Q: What is the starting design, and how does it sit on its target?

A: It is a 71-residue minibinder against the VirK protein from Burkholderiaceae. The structures are models, and every effect on binding is predicted from them rather than measured.

Target: MQKLLIALSIAMPAISGHAEPTEQLPSFTDVISAINRGATVSVIVDLTKCATAGDTTMQGSTRGGLKINTYQILADGTLYFADERATVSTFGDPRFPSNFWNPTWLSVRYNLKPNQTVSVATEIFSIPHYSRLAGNSEFTCAINQGVEFYTKRY

Starting binder: SNYSFEVFPKGDGVVLVVISLRADSLSEETKDEIQRLVDELARLRFKAKTKEEKRKITEEFRRKMRKVLSQ

Predicted structure:
Amino acid sequence: MQKLLIALSIAMPAISGHAEPTEQLPSFTDVISAINRGATVSVIVDLTKCATAGDTTMQGSTRGGLKINTYQILADGTLYFADERATVSTFGDPRFPSNFWNPTWLSVRYNLKPNQTVSVATEIFSIPHYSRLAGNSEFTCAINQGVEFYTKRY
Amino acid sequence: SNYSFEVFPKGDGVVLVVISLRADSLSEETKDEIQRLVDELARLRFKAKTKEEKRKITEEFRRKMRKVLSQ
Repeated sequence: MQKLLIALSIAMPAISGHAEPTEQLPSFTDVISAINRGATVSVIVDLTKCATAGDTTMQGSTRGGLKINTYQILADGTLYFADERATVSTFGDPRFPSNFWNPTWLSVRYNLKPNQTVSVATEIFSIPHYSRLAGNSEFTCAINQGVEFYTKRY
Repeated sequence: SNYSFEVFPKGDGVVLVVISLRADSLSEETKDEIQRLVDELARLRFKAKTKEEKRKITEEFRRKMRKVLSQ
């Protein structure tokens, strides 16, 4: 007697008449597949949900978001992307008041790895000389725990 | 959102605070208030004896900063 193994395909019924706004991409493979198909991948960031790689007193800021526009898939399969923009900064010194506001360049670099982790590295550069003012703020997050990936289903 | 910020301890009690805004500049009044908060953050962190004290000080700074930046 032949045993018929039927793979259960769970077809989620589409809700007729309206579009699903977003769908969370649950794994590295799902993100890579979406990227390779040219789908728009949106990222929501809350680094307070991540472990720091070093100094645990460094705190992430508020939630942020980006769309992955420019990316690179590295030789080991890692998805690299970045969020870079002009910002402003100032210093606090416990020994004397300061008022030293400067334009700065923020670089936040993301590496989504096949092992389902995301490394996040933040660097701050001076303008116009691009001297590094701060860096080595590194966070490690499990995928979708602090760095969440979404796409539109349609 | 319209804003975000990050705190970077740099050693010897110095902190760098970076503020990201879409296209908007901060008023001088807002910069002065932020500078007062940042100076206090540096003083309090410098006096703190434990990492937990520094974390609580930084969390309170974040709360005050969000209030300033949301106005």

The binder's second strand pairs with the target strand around Val88 to Gly92, and its first strand lies alongside. Its first helix covers target Pro94 and Trp101, while its second reaches the target loop around Gln59.

Q: The first mutant changes binder Phe5 to Lys, Asp12 to Gly and Gln35 to Phe. Phe5 and Asp12 make backbone hydrogen bonds to target Ser61 and Arg95; Gln35 bonds to target Thr90, Phe91 and Trp101. What happens?

A: The combination is predicted to be severely damaging, leaving no reliable placement. Phenylalanine cannot replace glutamine's side-chain hydrogen bonds, though any of the three could be responsible.

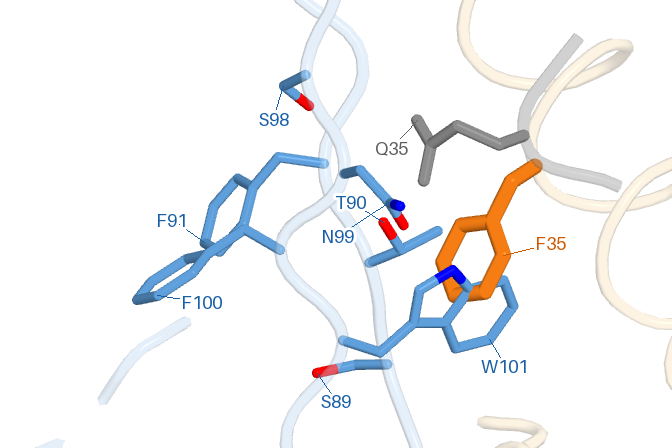
Gln35 to Phe, overlaid on the earlier pose near target Thr90 and Trp101, with the old side chain gray, the new orange and the target blue. Here and below, any dashes link polar atoms that lie close in one sampled model; a bond that most other predictions lack is treated as absent in the text.

Q: What about Arg62 to Gln, in the second helix? The arginine hydrogen-bonds to target Gln59 and Gly60.

A: It is predicted to be tolerated, without gain. Glutamine only grazes those residues, suggesting the arginine's bonds are dispensable. The starting design stays.

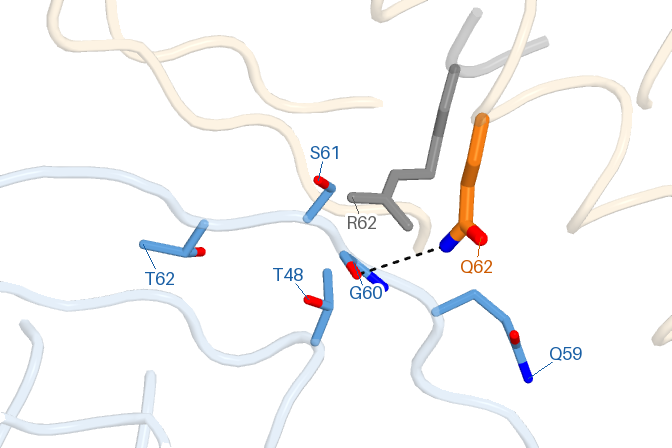
Arg62 to Gln beside target Gln59 and Gly60.

Q: And Phe8 to Leu with Ile34 to Glu? Phe8 rests against target Met58, Thr122, Ile124 and Ala134, and Ile34 against target Trp101.

A: The modelled interface deteriorates sharply, and the binder's position becomes uncertain. Shrinking one hydrophobic contact or putting charge into another could each explain it.

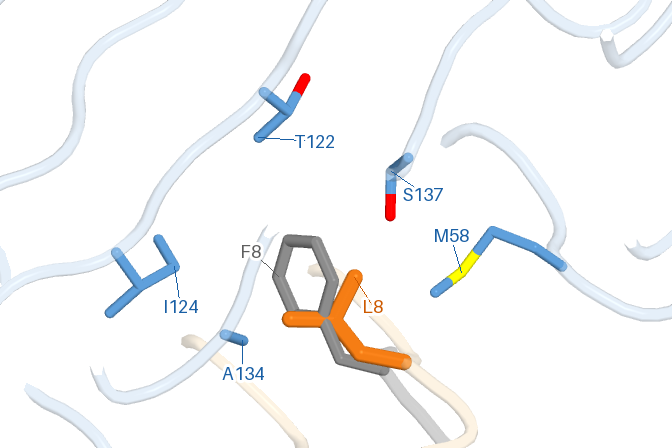
Phe8 to Leu, overlaid on the earlier pose near target Met58 and Ile124.

Q: Next come Lys10 to Arg, Asp24 to Phe and Ser70 to Ala. Lys10 touches target Phe91 and bonds to the backbone of target Leu133; the others have no consistent target contact.

A: This mutant is favored by the calculation and becomes the best design so far. Arg10 keeps the bond and meets target Ala134, Phe24 reaches target Val88 and Pro103, and Ala70 makes no lasting contact. Added nonpolar contact may help, but the credit cannot be divided.

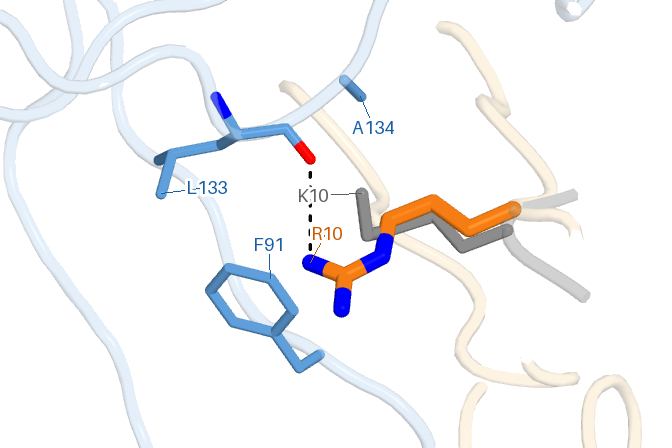
Lys10 to Arg near target Phe91, Leu133 and Ala134.

Q: On that background, what about Ile19 to Gln with Arg62 to Gln? Ile19 pairs its backbone with target Val88 and touches target Trp101; Arg62 now only skims the target loop around Gln59.

A: The modelled interface improves, and both are carried forward. The binder shifts: Gln19 hydrogen-bonds to target Thr62 and touches target Leu106, while Gln62 bonds to target Gln59's backbone. Binder Ser4 and Glu6 gain backbone partners along target Ser61 to Arg63. Since Arg62 to Gln was neutral earlier, Gln19 is the likelier cause.

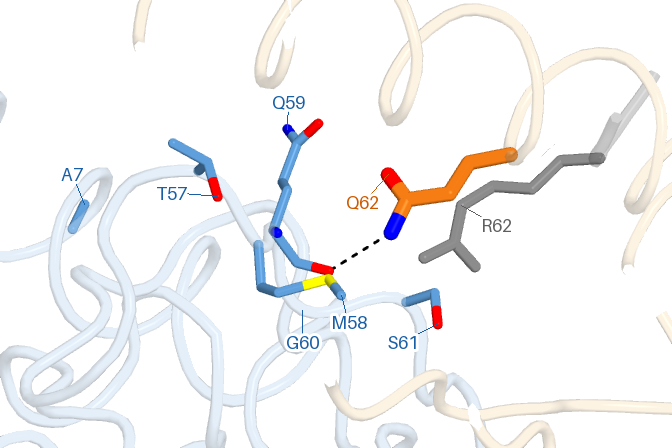
Arg62 to Gln beside target Gln59 and Ser61.

Q: How about Phe24 to Trp and Gln62 to Tyr? Phe24 now lies over target Ala86 to Val88, and Gln62 contacts target Gln59 and Ser61.

A: The calculation favors neither version, so neither substitution is kept. Trp24 still covers target Thr87 and Val88, and Tyr62 retains the bond to target Gln59. Both sites seem to have room for larger rings.

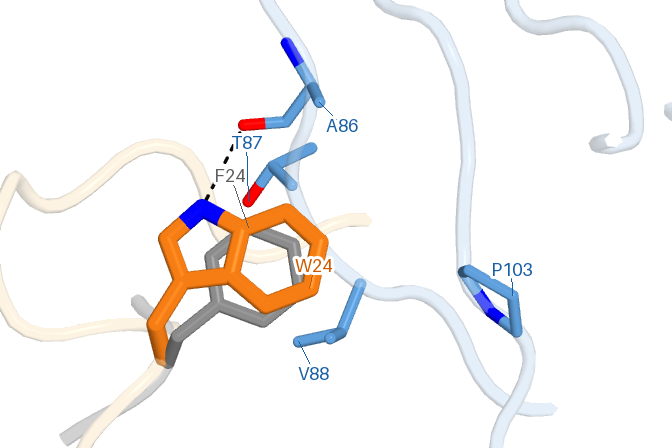
Phe24 to Trp over target Thr87 and Val88.

Q: What does Phe8 to Val do alone? The ring sits against target Thr122, Ile124, Ala134 and Ser137.

A: It is expected to hurt badly, with no dependable binding arrangement. Valine is probably too small to span this patch, which fits the earlier mutant containing Leu8.

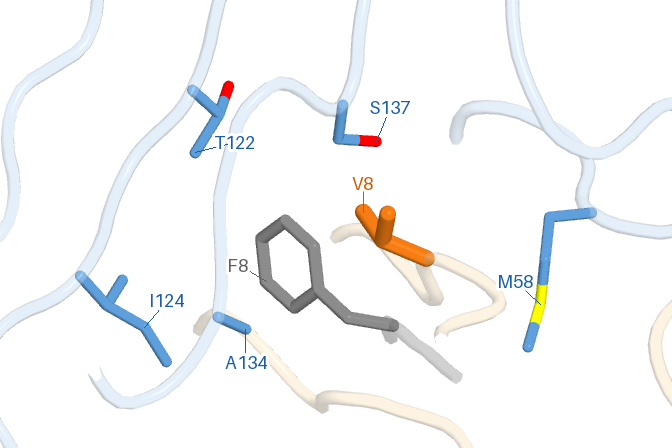
Phe8 to Val, overlaid on the earlier pose near target Thr122, Ile124 and Ala134.

Q: And Glu6 to Ala? This first-strand glutamate hydrogen-bonds to target Ser61 and Thr62 and touches target Gly60 and Phe139.

A: That is computed to be unfavorable. Alanine merely brushes target Gly60, and binder Ser4 loses its bond to target Arg63. The carboxylate probably secures this strand against the target loop.

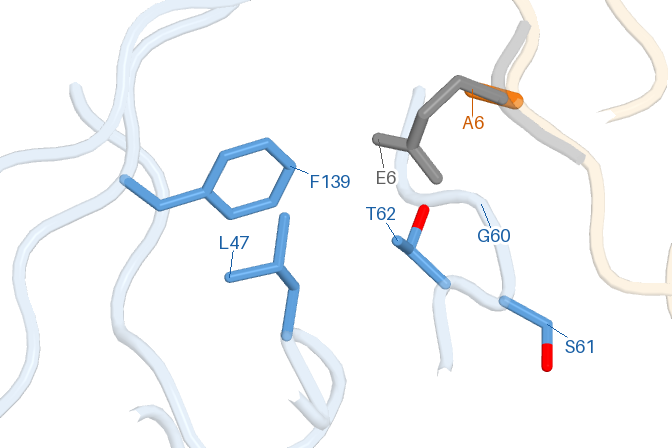
Glu6 to Ala beside target Gly60, Ser61 and Thr62.

Q: Consider Phe24 to Ser, Lys31 to Leu and Gln35 to Arg. Phe24 covers target Val88, Lys31 touches target Trp101, and Gln35 bonds to target Thr90, Phe91 and Ser98.

A: These are predicted to be tolerated but bring no advantage, and are left behind. Ser24 loses contact, Leu31 still meets the tryptophan, and Arg35 bonds to the same three partners. Phe24 may be dispensable, unless the other substitutions compensate.

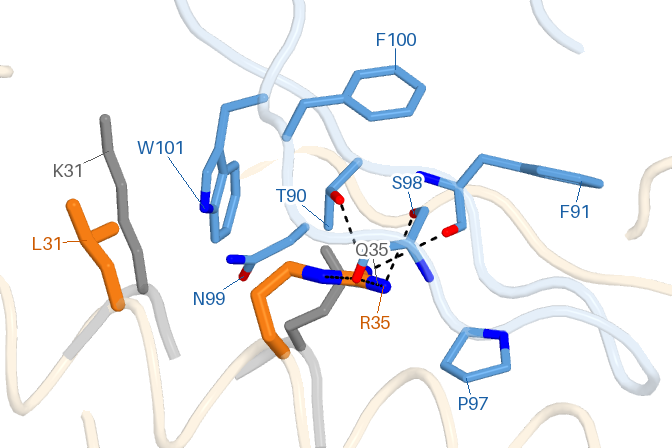
Gln35 to Arg and Lys31 to Leu near target Thr90, Ser98 and Trp101.

Q: What of Pro9 to Glu, Arg10 to Met and Asp39 to Asn? They contact target Met58, Phe91 and Ser98, respectively.

A: The calculation disfavors this mutant. Glu9 and Met10 hardly reach the target, although Asn39 bonds to target Ser98's backbone. Binder Arg45 also loses a salt bridge to target Asp55. Weaker first-strand contact is one plausible cause.

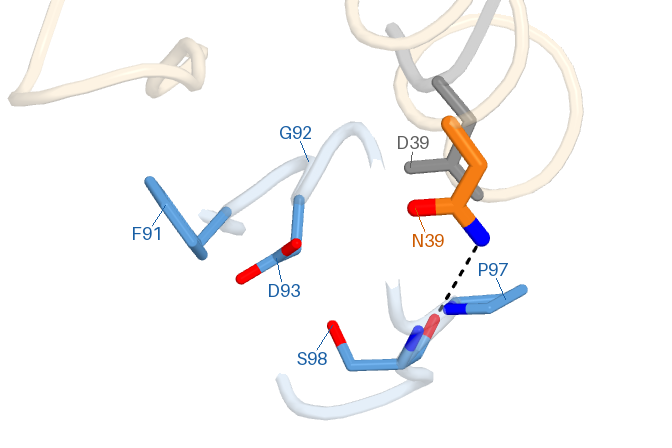
Asp39 to Asn near target Pro97 and Ser98.

Q: Suppose Gln19 returns to Ile. The glutamine contacts target Thr62 and Leu106.

A: The reversal is predicted to be very damaging. The pose shifts, Ile19 returns to target Val88 and Trp101, and binder Ser4, Phe5 and Glu6 lose contacts. This isolates position 19: its polar amide appears to favor the newer strand alignment.

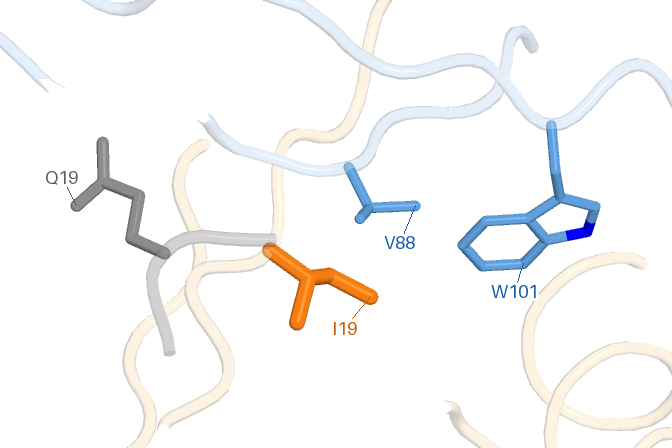
Gln19 to Ile near target Val88 and Trp101, with the old binder overlaid on the new pose.

Q: And Gln19 to Met with Ala42 to His? Gln19 bonds to target Thr62, while Ala42 sits against target Gly92, Asp93 and Pro94.

A: The pair is computed to be strongly unfavorable. His42 bonds to target Gly92's backbone, and Met19 takes the same partners as isoleucine. That suggests flexibility cannot replace the amide, though histidine may contribute to the loss.

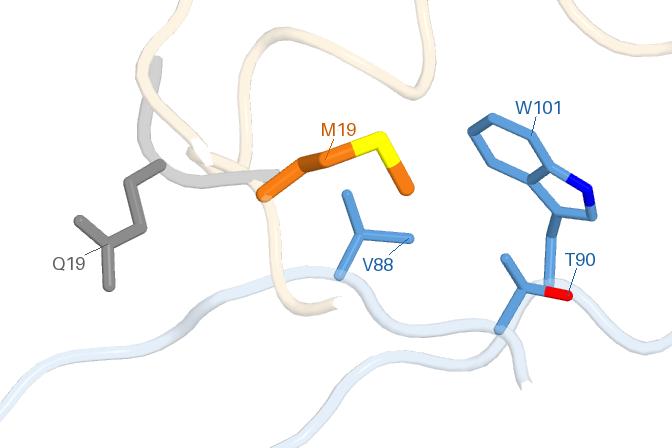
Gln19 to Met near target Val88 and Trp101, with the old binder overlaid on the new pose.

Q: How do Arg10 to Gln and Lys31 to Asp fare? The originals lie against target Phe91 and Trp101, respectively.

A: They are expected to hurt greatly, and no convincing pose emerges. Both shorten a long, positive side chain beside an aromatic ring, so either could remove useful contact.

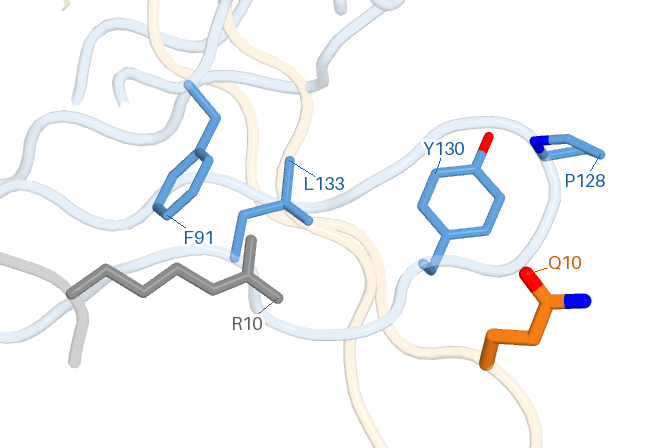
Arg10 to Gln, overlaid on the earlier pose near target Phe91 and Leu133.

Q: What about Pro9 to Tyr with Arg55 to Lys? Pro9 touches target Met58, and Arg55 grazes target Thr56 and Thr57.

A: The modelled interface deteriorates. Lys55 has no stable contact, while Tyr9 spreads across target Asp55 to Met58. Binder Ser4, Phe5 and Glu6 lose some partners and the latter two gain others, so the tyrosine may disturb its own strand.

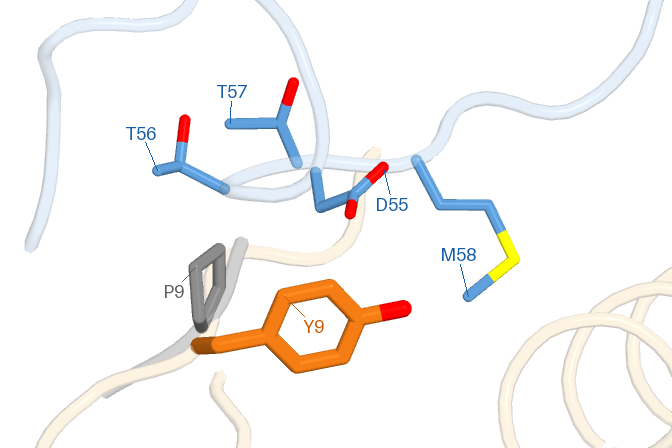
Pro9 to Tyr along target Asp55 to Met58.

Q: Then Glu59 to Ala and Gln62 to Arg? Binder Glu59 scarcely meets target Gln59, whose backbone bonds to binder Gln62.

A: The predicted effect is neutral, and the best design so far stands. Ala59 loses contact, while Arg62 keeps the backbone bond and adds one to target Ser61. Position 62 again looks permissive.

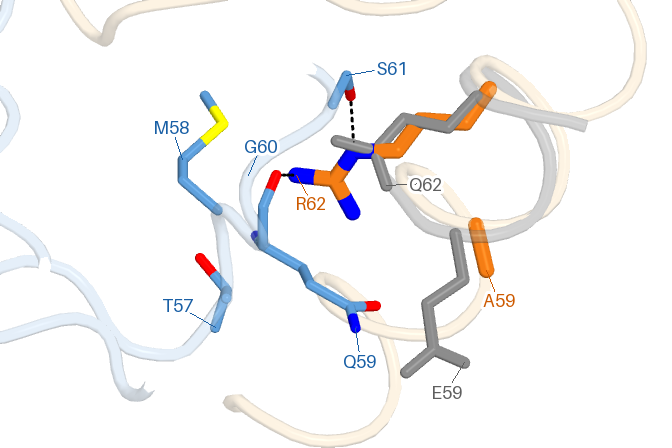
Gln62 to Arg and Glu59 to Ala beside target Gln59 and Ser61.

Q: And Leu21 to Pro, in the loop after the second strand? The leucine only brushes target Arg85.

A: It is predicted to be advantageous and joins the best design so far. Proline makes no sustained target contact, but binder Val15, Leu16 and Arg55 gain contacts with target Ala134, Thr90 and Gln59, respectively. Its own contacts do not explain the gain; it may stiffen the loop.

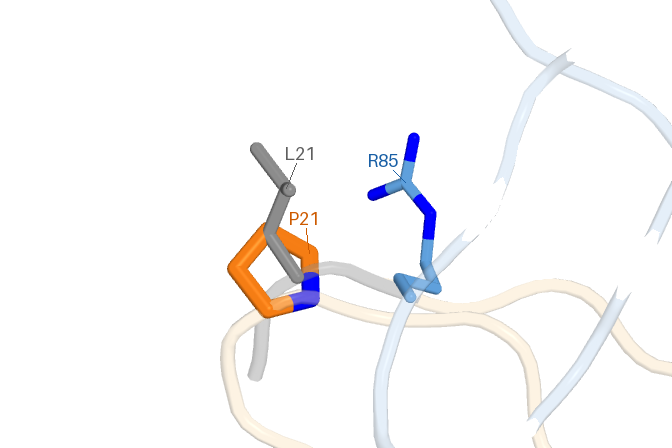
Leu21 to Pro near target Arg85.

Q: What about Gly13 to His and Ala42 to Arg? Gly13 lies lightly against target Phe91, Gly92 and Pro94, and Ala42 fits against target Gly92 to Pro94.

A: This mutant is heavily disfavored by the calculation, with no trustworthy placement. Both add bulk beside the same target loop, so crowding is plausible.

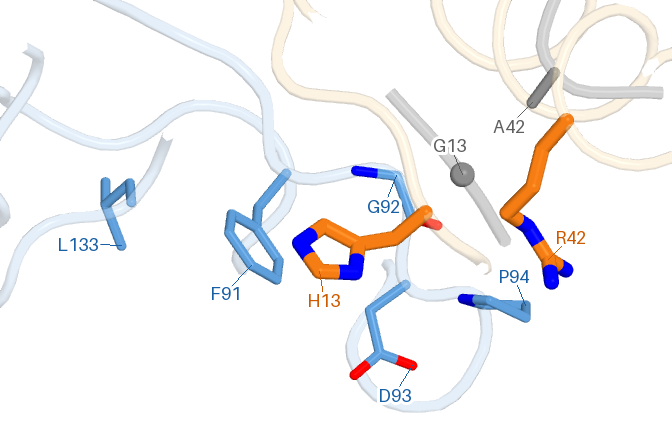
Ala42 to Arg and Gly13 to His near target Gly92 to Pro94.

Q: And Leu16 to Ile? Leu16 pairs its backbone with target Thr90 and also rests against it.

A: The substitution is predicted to be tolerated, with no benefit, so leucine stays. Isoleucine keeps the backbone pairing, which probably matters more than the lost side-chain contact.

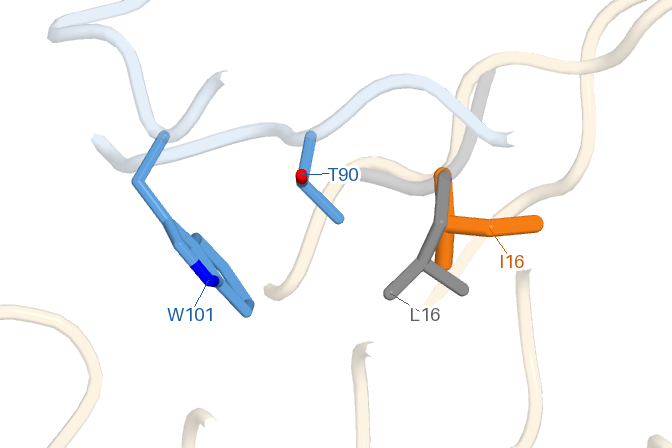
Leu16 to Ile near target Thr90 and Trp101.

Q: What happens with Asp12 to Asn and Phe46 to Met? Both originals touch target Pro94, and Asp12 forms a salt bridge with target Arg95.

A: Together they are expected to hurt. Met46 still touches the proline, but Asn12 makes little contact. Losing the charge pair is a likely reason, though it is not isolated.

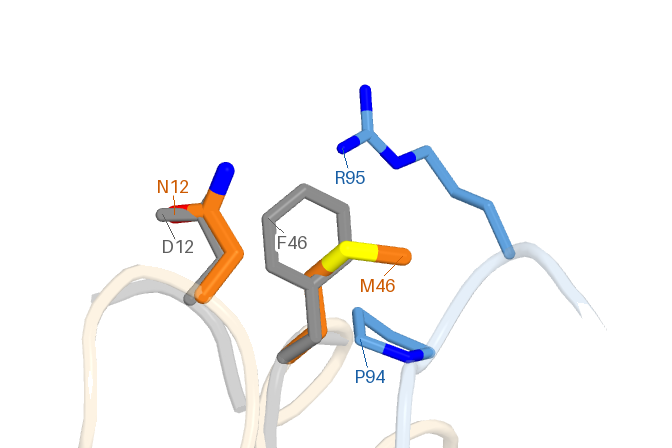
Asp12 to Asn and Phe46 to Met near target Pro94 and Arg95.

Q: Which design comes out best overall?

A: The one combining Lys10 to Arg, Ile19 to Gln, Leu21 to Pro, Asp24 to Phe, Arg62 to Gln and Ser70 to Ala. It is strongly favored over the start, and its interface is predicted with confidence.

Final binder: SNYSFEVFPRGDGVVLVVQSPRAFSLSEETKDEIQRLVDELARLRFKAKTKEEKRKITEEFQRKMRKVLAQ

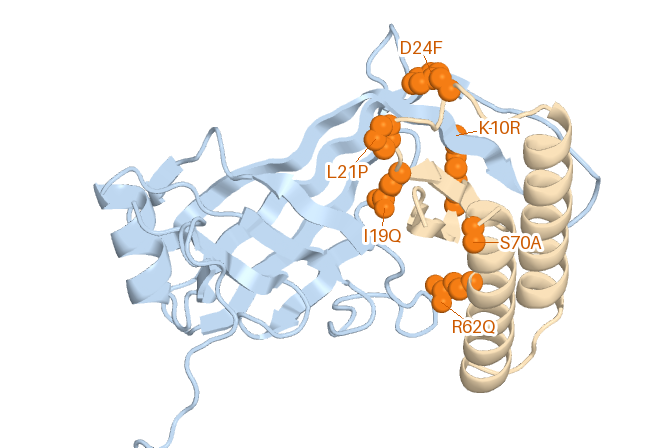
The final complex, with the target pale blue, the binder pale orange and the changed side chains as orange spheres.

Q: What does this target want from a binder?

A: The predictions favor a strand paired along target Val88 to Gly92, with proline at binder position 21 just beyond it. The clearest side-chain preferences are a large aromatic at binder position 8 against target Ile124, and Glu6 and Gln19 hydrogen-bonding around target Thr62.

Combined substitutions suggest, less firmly, keeping Asp12 opposite target Arg95, a long basic residue at 10, proline at 9, nonpolar contact from 31 and 34 to target Trp101, and a hydrogen-bond donor at 35. Binder positions 24 and 62 appear permissive.

The predictions argue against shrinking Phe8, trimming Glu6 or making position 19 hydrophobic and, more tentatively, against acids beside target Trp101 or bulk at binder positions 13 and 42.